The site considered here, on a DUF4176 domain-containing protein from Bacillales, poses a mixed chemical problem. Hydrophobic side chains lie among charged loops and exposed backbone groups, so a binder must cover the greasy surface without stranding the polar atoms around it. All structures here are computed, and every effect on binding is a prediction rather than a measurement.

Target sequence: MNDFNERLLPIGTVVKLKEVRKLVMIYGRFQKQASTGQTFDYVSVPYPEGNINEDYNLFFNRNMIESVQHVGMKSPEEEQMSQQVEQDIAQQKQATTQ

Starting binder, a 91-residue minibinder: MLSKDEFMDELDARVRKVLEEEAGIVLPPGIVQILIFKYRQLPNDPLGKRLRDIFAPVDKQGVFTEEEIEKNVKEVAPVMLEMVREIDARN

Co-folded model of the target and the binder:
Amino acid sequence: MNDFNERLLPIGTVVKLKEVRKLVMIYGRFQKQASTGQTFDYVSVPYPEGNINEDYNLFFNRNMIESVQHVGMKSPEEEQMSQQVEQDIAQQKQATTQ
Amino acid sequence: MLSKDEFMDELDARVRKVLEEEAGIVLPPGIVQILIFKYRQLPNDPLGKRLRDIFAPVDKQGVFTEEEIEKNVKEVAPVMLEMVREIDARN
Repeated sequence: MNDFNERLLPIGTVVKLKEVRKLVMIYGRFQKQASTGQTFDYVSVPYPEGNINEDYNLFFNRNMIESVQHVGMKSPEEEQMSQQVEQDIAQQKQATTQ
Repeated sequence: MLSKDEFMDELDARVRKVLEEEAGIVLPPGIVQILIFKYRQLPNDPLGKRLRDIFAPVDKQGVFTEEEIEKNVKEVAPVMLEMVREIDARN
């Protein structure tokens, strides 16, 4: 129903990543990983444990997702935020390419 | 013979057992898998490099024997012990 290929998945979404059976839950989007300086589509916590320790959080881009186990809550507020974040991502990519 | 997913689950369980027995460190199921995935993605991390070297042949394989599991546990456990001790030191 939702267009996951064009838009970021909502906060609270649970995914299986390629080559990892442990599930993760998205709790942040368009986040810079301090250790690498790279910006990623998502930051996540282990599922179902949640935020045990910041060191167990995973950053990943949408291409690493194998399947979506549960789609997080959608709302008009979530849709507005997702549109703004996608615009911010697009602006960053345009600035980097130029 | 184990599939790659079963291999990763078994590796996670055995490495967690080593951490508990050798250092008293108890991790939830699947956390070693999370740490392996995370650190392999860190290009400048020395522990990440050791994991990338260990997993390079593993990535090319679809089925695994008991001997291969034992070998990988021996290789991964010291890396994981060092990693978790660094994490604990930050707390």

The binder's second helix lies against the target's Pro46, Tyr56 and Leu58. Its first helix meets the target's Arg21, and its fourth meets the target's Asp55. Each variant carries swaps in the binder and is compared with the reference, the best design so far.

Is the variant with Ile31 to Leu and Arg90 to Asp predicted to bind worse than the reference?

Result: No, they are comparable, and the reference stays. In the second helix, Leu31 keeps isoleucine's contacts with the target's Pro46 and Tyr56 and adds Ile52. In the fourth, Asp90 gives up the salt bridge to the target's Asp55. A gain may offset a loss, or both may matter little.

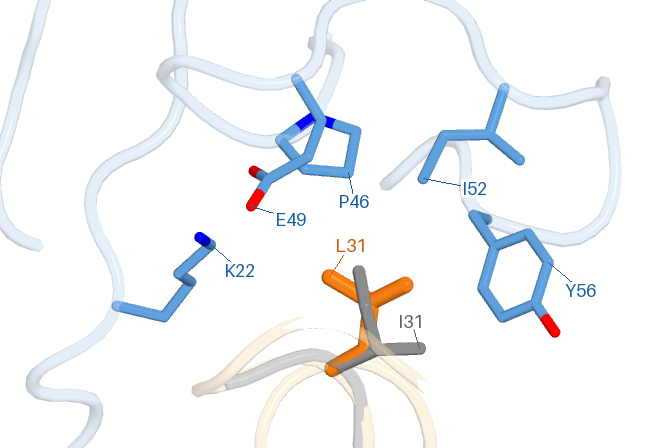
Ile31 to Leu near the target's Pro46, Ile52 and Tyr56, with the old side chain gray, the new one orange and target residues blue. Here and below, any dashes link polar atoms that lie close in one sampled model; the description keeps to bonds found in a majority of the models.

Does predicted binding rise after Glu6 to Leu and Asn91 to Lys?

Result: No, it stays flat, and neither swap is kept. Glu6, in the first helix, only grazes the target's Arg21, and leucine makes no lasting contact. At the binder's tail, lysine brushes the target's Asn53 just as asparagine does.

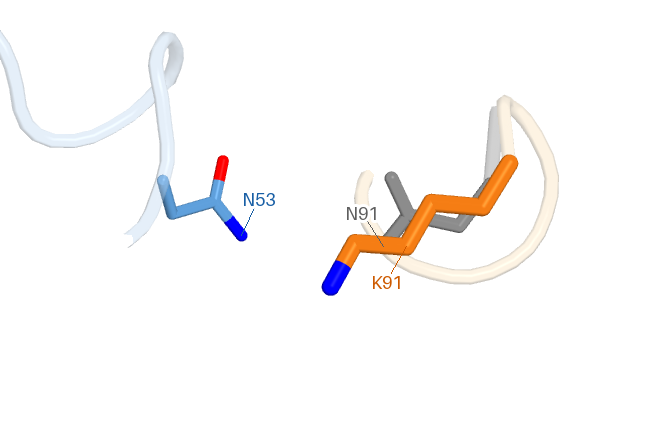
Asn91 to Lys beside the target's Asn53.

Is pairing Asp9 to Glu with Ile34 to Trp harmful or helpful?

Result: Very harmful, by prediction, so the pair is dropped. Glu9, in the first helix, keeps the salt bridge to the target's Arg21 but no longer rests against it. Trp34, in the second, retains contact with the target's Lys22 and Leu58, reaches Val24 and hydrogen-bonds to the Tyr56 backbone. Added contacts do not ensure a better fit, and the large ring may be hard to accommodate.

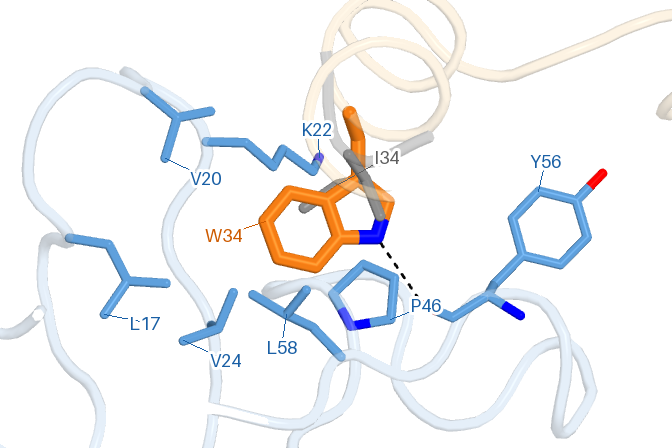
Ile34 to Trp among the target's Lys22, Val24, Tyr56 and Leu58.

True or false: the reference and a variant with Gly62 to Glu and Glu86 to Gly bind about equally?

Result: False; the variant is predicted to bind better and becomes the reference. Neither position 62, in a loop, nor position 86, in the fourth helix, holds a steady contact with the target before or after. The contacts do not explain the gain.

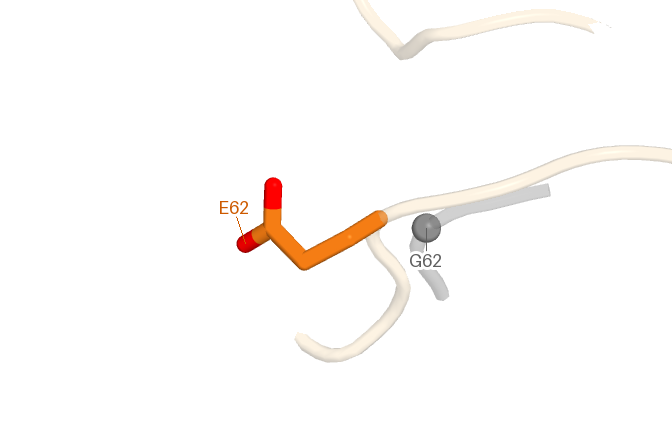
Gly62 to Glu, with no target residue near enough to draw.

Can Asp5 to His with Gln33 to Arg be regarded as beneficial?

Result: No, the pair is predicted to be detrimental and is set aside. His5, in the first helix, still touches the target's Arg21 but loses aspartate's salt bridge to Lys16. In the second helix, Gln33 hydrogen-bonds to the target's Arg21 backbone, whereas Arg33 bonds to the backbone of Glu19 and Val20. It also brings positive charge close to the target's Arg21, a plausible source of repulsion.

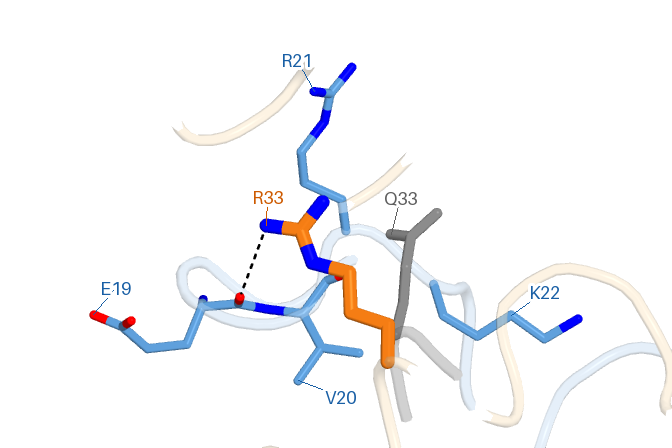
Gln33 to Arg beside the target's Glu19, Val20, Arg21 and Lys22.

After Ile34 to Pro and Lys38 to Val, does the binder attach better than before?

Result: No, it is predicted to attach far less well, and the variant is discarded. The model cannot place it reliably. In the reference, Ile34 lies against the target's Lys22 and Leu58, while Lys38, a turn along the helix, hydrogen-bonds to the backbone of the target's Glu54, Asp55 and Asn57. Proline tends to disrupt helices and valine's side chain cannot form those bonds, so either could be responsible.

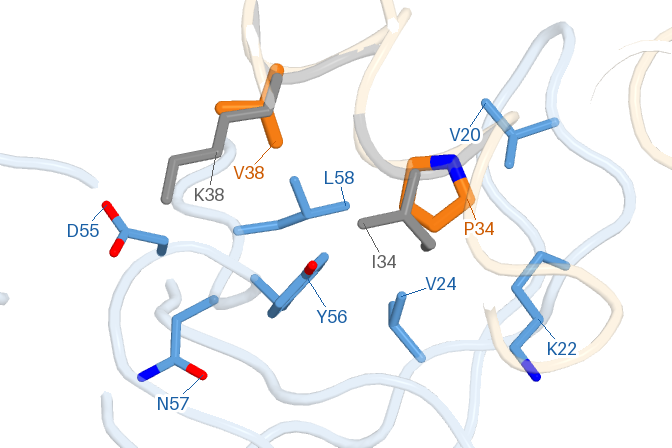
Ile34 to Pro and Lys38 to Val, laid onto the earlier design's pose, near the target's Lys22, Asp55, Asn57 and Leu58.

Does the variant with Glu6 to Ile and Arg90 to Gln bind worse than the reference?

Result: Yes, it is predicted to be worse, so the reference stands. Position 6 still only skims the target's Arg21. Neutral Gln90 loses the salt bridge to the target's Asp55, and the binder's Ile34, Ile87 and Asn91 also shed contacts. The bridge alone is an incomplete explanation, since the Asp90 variant lacks it without an overall penalty.

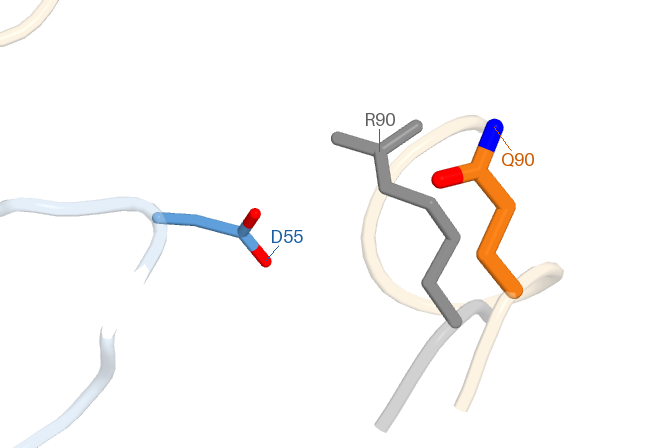
Arg90 to Gln beside the target's Asp55.

Does binding rise after Ser3 to Asn and Met83 to Ile?

Result: Yes, it is predicted to rise, and this variant becomes the reference. In the opening loop, Asn3 comes just within reach of the target's Arg21, where serine has no steady contact. Position 83, in the fourth helix, has no lasting target contact in either form. So small a change at the interface leaves the gain unexplained.

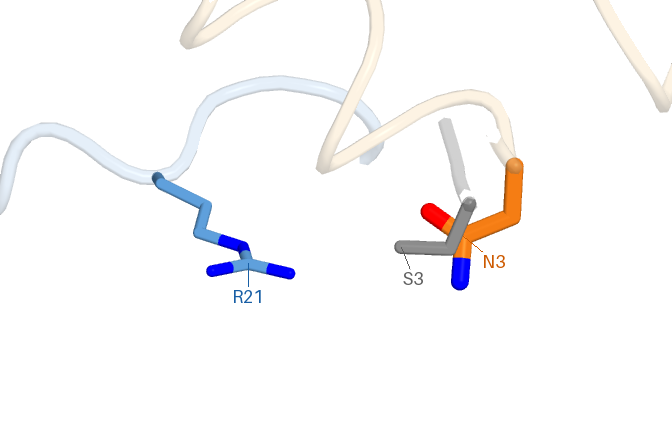
Ser3 to Asn near the target's Arg21.

Are Leu27 to Met and Ile34 to Val, taken together, harmful or helpful?

Result: Harmful, the prediction suggests, and neither is kept. Met27, in the loop before the second helix, loses leucine's faint contact with the target's Tyr56. Val34 meets the same target residues as isoleucine, Lys22 and Leu58, but with one carbon fewer it may fill the space less snugly.

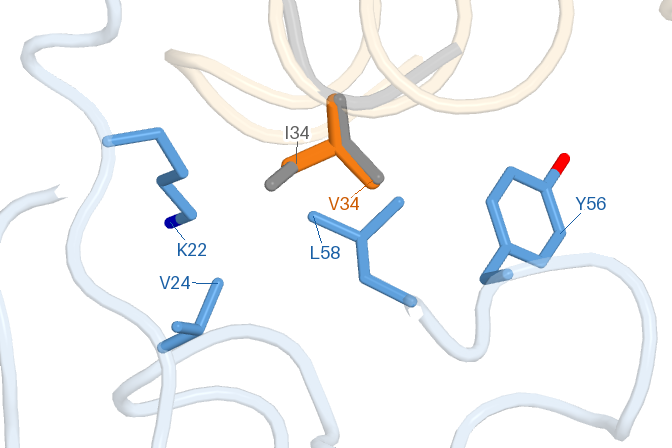
Ile34 to Val among the target's Lys22, Val24, Tyr56 and Leu58.

True or false: Glu6 to Arg with Leu27 to Phe leaves binding about the same?

Result: False; the variant is predicted to bind worse and is dropped. Phe27 makes fuller contact with the target's Tyr56 than leucine does. However, Arg6 loses its light touch on the target's Arg21, and the binder's Asn91 no longer rests on the target's Asn53. Whatever the aromatic contact offers, it does not carry the pair.

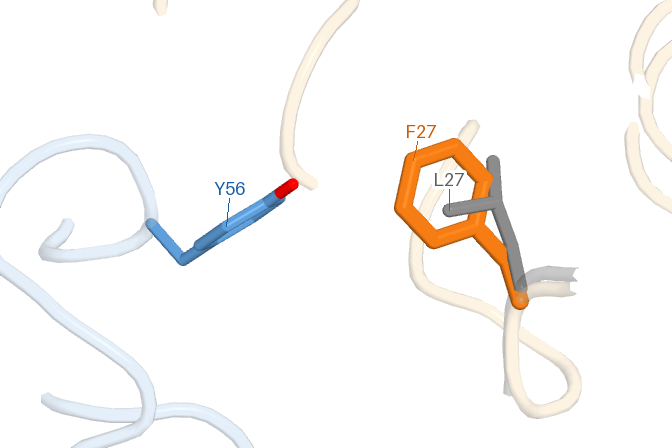
Leu27 to Phe beside the target's Tyr56.

Can Gln33 to Asp with Asp59 to Ser be considered beneficial?

Result: No, the pair is predicted to be inconsequential, so the reference stays. Asp33 leans on the target's Arg21 and extends the backbone hydrogen bonding to Lys22. Ser59, in the third helix, removes a negative charge near the target's Glu19. These apparent gains may be offset, as the binder's Lys4 and Asp5 lose salt bridges to the target's Glu19 and Lys16, respectively.

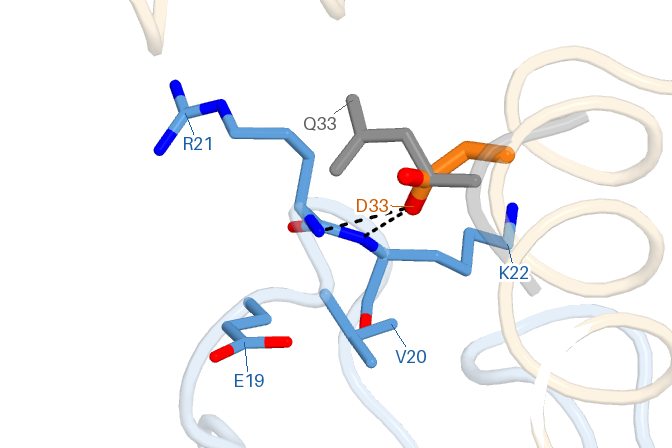
Gln33 to Asp beside the target's Glu19, Val20, Arg21 and Lys22.

After Gln33 to Asp and Ile87 to Ala, does the binder attach better than before?

Result: Yes, it is predicted to attach better, and both swaps enter the reference. Asp33 again bonds to the backbone of the target's Arg21 and Lys22, and now also forms a salt bridge with Arg21. Ala87, in the fourth helix, keeps contact with the target's Asp55 but lets go of Tyr56. The binder's Met8, Pro28 and Ile34 gain contacts with the target's Arg21, Ile52 and Pro46, respectively, while Lys4 and Asp5 again lose their bridges. The smaller alanine may let the binder settle differently, but the credit belongs to the pair.

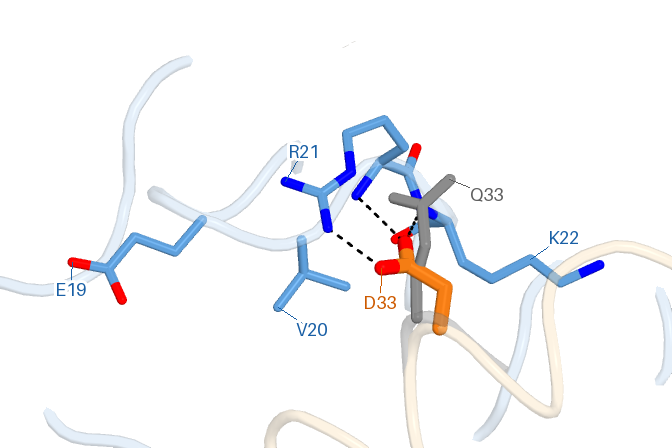
Gln33 to Asp with the target's loop from Glu19 to Lys22.

Is the variant with Asn3 to Thr and Glu20 to Lys a weaker binder than the reference?

Result: No, they are predicted to be comparable, and the reference is unchanged. Position 3 now has no steady target contact with either side chain. The same holds for position 20 in the first helix, which probably explains why a charge reversal there is tolerated.

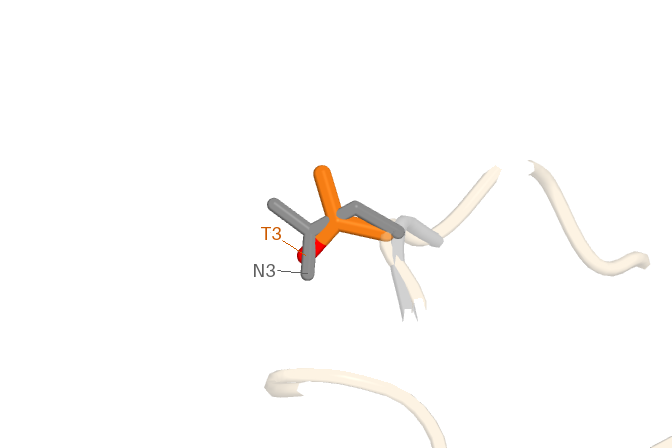
Asn3 to Thr, with no target residue close enough to show.

Does binding rise after Asp9 to Glu and Arg90 to Phe?

Result: No, it is predicted to fall, and the swaps are dropped. Glu9 rests on the target's Arg21 as aspartate does. Phe90 cannot pair with the charge of the target's Asp55 and finds no steady contact, while the binder's Asn91 loses its hydrogen bond to the target's Asn53. A loosened tail may contribute, though Glu9 could share the blame.

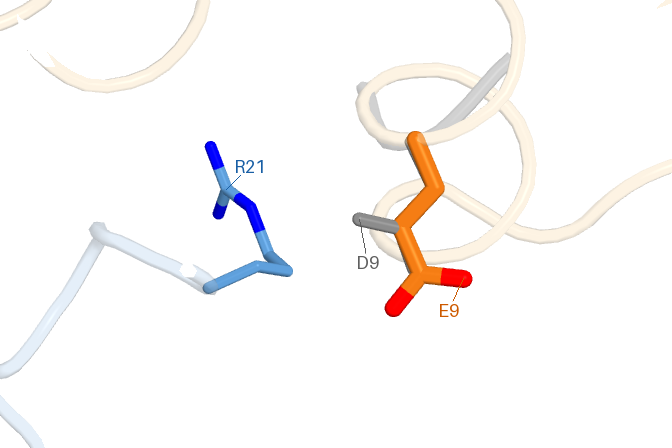
Asp9 to Glu beside the target's Arg21.

Is Leu27 to Ile with Ile34 to Asp harmful or helpful?

Result: Severely harmful, by prediction, and the reference stands. No dependable bound arrangement emerges. In the reference, Leu27 only brushes the target's Tyr56, while Ile34 nestles against the target's Lys22 and Pro46. Burying a charge in that hydrophobic spot is the likelier problem, although the swaps are not tested separately.

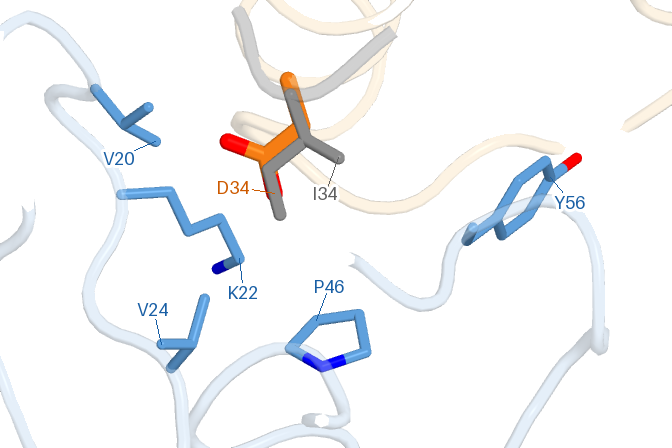
Ile34 to Asp near the target's Val20, Lys22, Val24, Pro46 and Tyr56.

True or false: a variant with Asp33 to Tyr and Lys38 to Arg binds about as well as the reference?

Result: False; it is predicted to bind far worse and is discarded. Tyr33 still touches the target's Arg21 but loses the salt bridge and the backbone bonds to Arg21 and Lys22. Arg38 keeps lysine's contacts and adds a bond to the target's Glu54 backbone and a salt bridge to Asp55. The losses point toward position 33, though the bulkier arginine may also fit poorly.

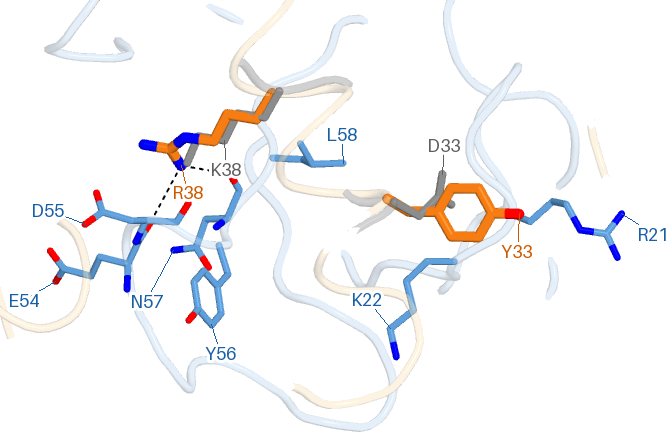
Asp33 to Tyr and Lys38 to Arg, with the target's Arg21, Lys22 and Glu54 through Leu58.

Can Phe37 to Ile with Asn91 to Arg be regarded as beneficial?

Result: No, the pair is predicted to be detrimental and is not kept. Phe37, in the second helix, spans the target's Glu19, Val20, Leu58 and Met64, whereas isoleucine reaches only Val20 and Leu58. Arg91 keeps a hydrogen bond to the target's Asn53 but loses the one to Asp55. The smaller hydrophobic footprint is a plausible cause, and the tail may contribute.

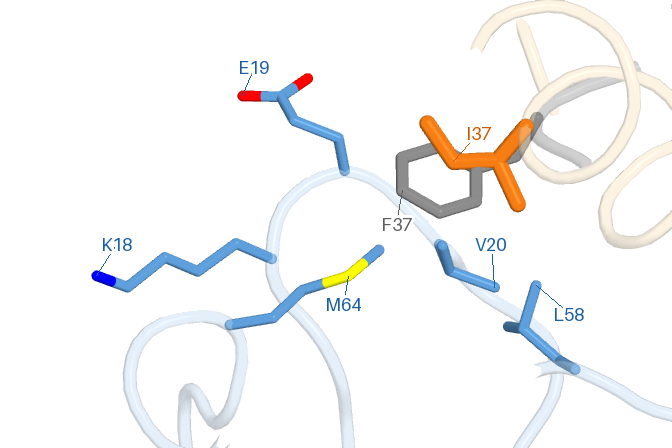
Phe37 to Ile among the target's Glu19, Val20, Leu58 and Met64.

The best design overall carries Ser3 to Asn, Gln33 to Asp, Gly62 to Glu, Met83 to Ile, Glu86 to Gly and Ile87 to Ala. It is predicted to bind far better than the starting design, with a confidently modelled interface.

Final binder: MLNKDEFMDELDARVRKVLEEEAGIVLPPGIVDILIFKYRQLPNDPLGKRLRDIFAPVDKQEVFTEEEIEKNVKEVAPVMLEIVRGADARN

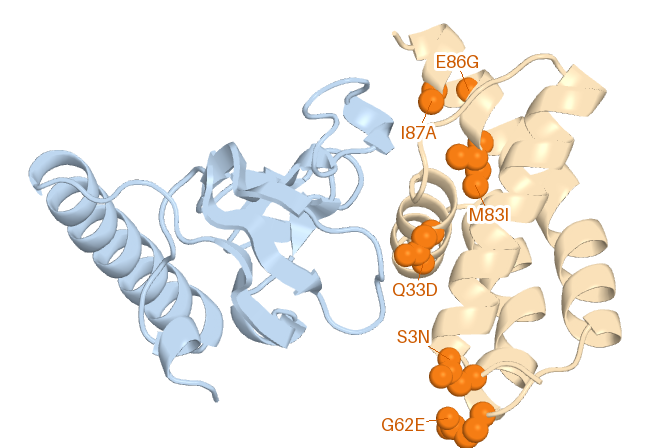
The final complex, with the target pale blue, the binder pale orange and side chains that differ from the start as orange spheres.

For this target, the predictions favor a second helix with well-fitted hydrophobic side chains: isoleucine or leucine at 31 against the target's Pro46 and Tyr56, isoleucine at 34 against its Lys22 and Pro46, and phenylalanine at 37 across its Val20, Leu58 and Met64. Polar residues flank this core. The binder's Asp33, favored together with Ala87, engages the target's Arg21 and the adjoining backbone, while its Lys38 bonds to the backbone of the target's Asp55 and Asn57. At the edges, the favored design keeps Asp5 and Asp9 by the target's Arg21, and Arg90 and Asn91 by the target's Asp55.

The predictions argue against a larger, smaller, charged or helix-breaking residue at binder position 34, arginine or tyrosine at 33, and replacing Leu27, Phe37 or Lys38. Because the swaps come in pairs, each of these warnings is an inference. Positions outside the interface also deserve attention, since predicted binding can improve without any new contact at the swapped residues.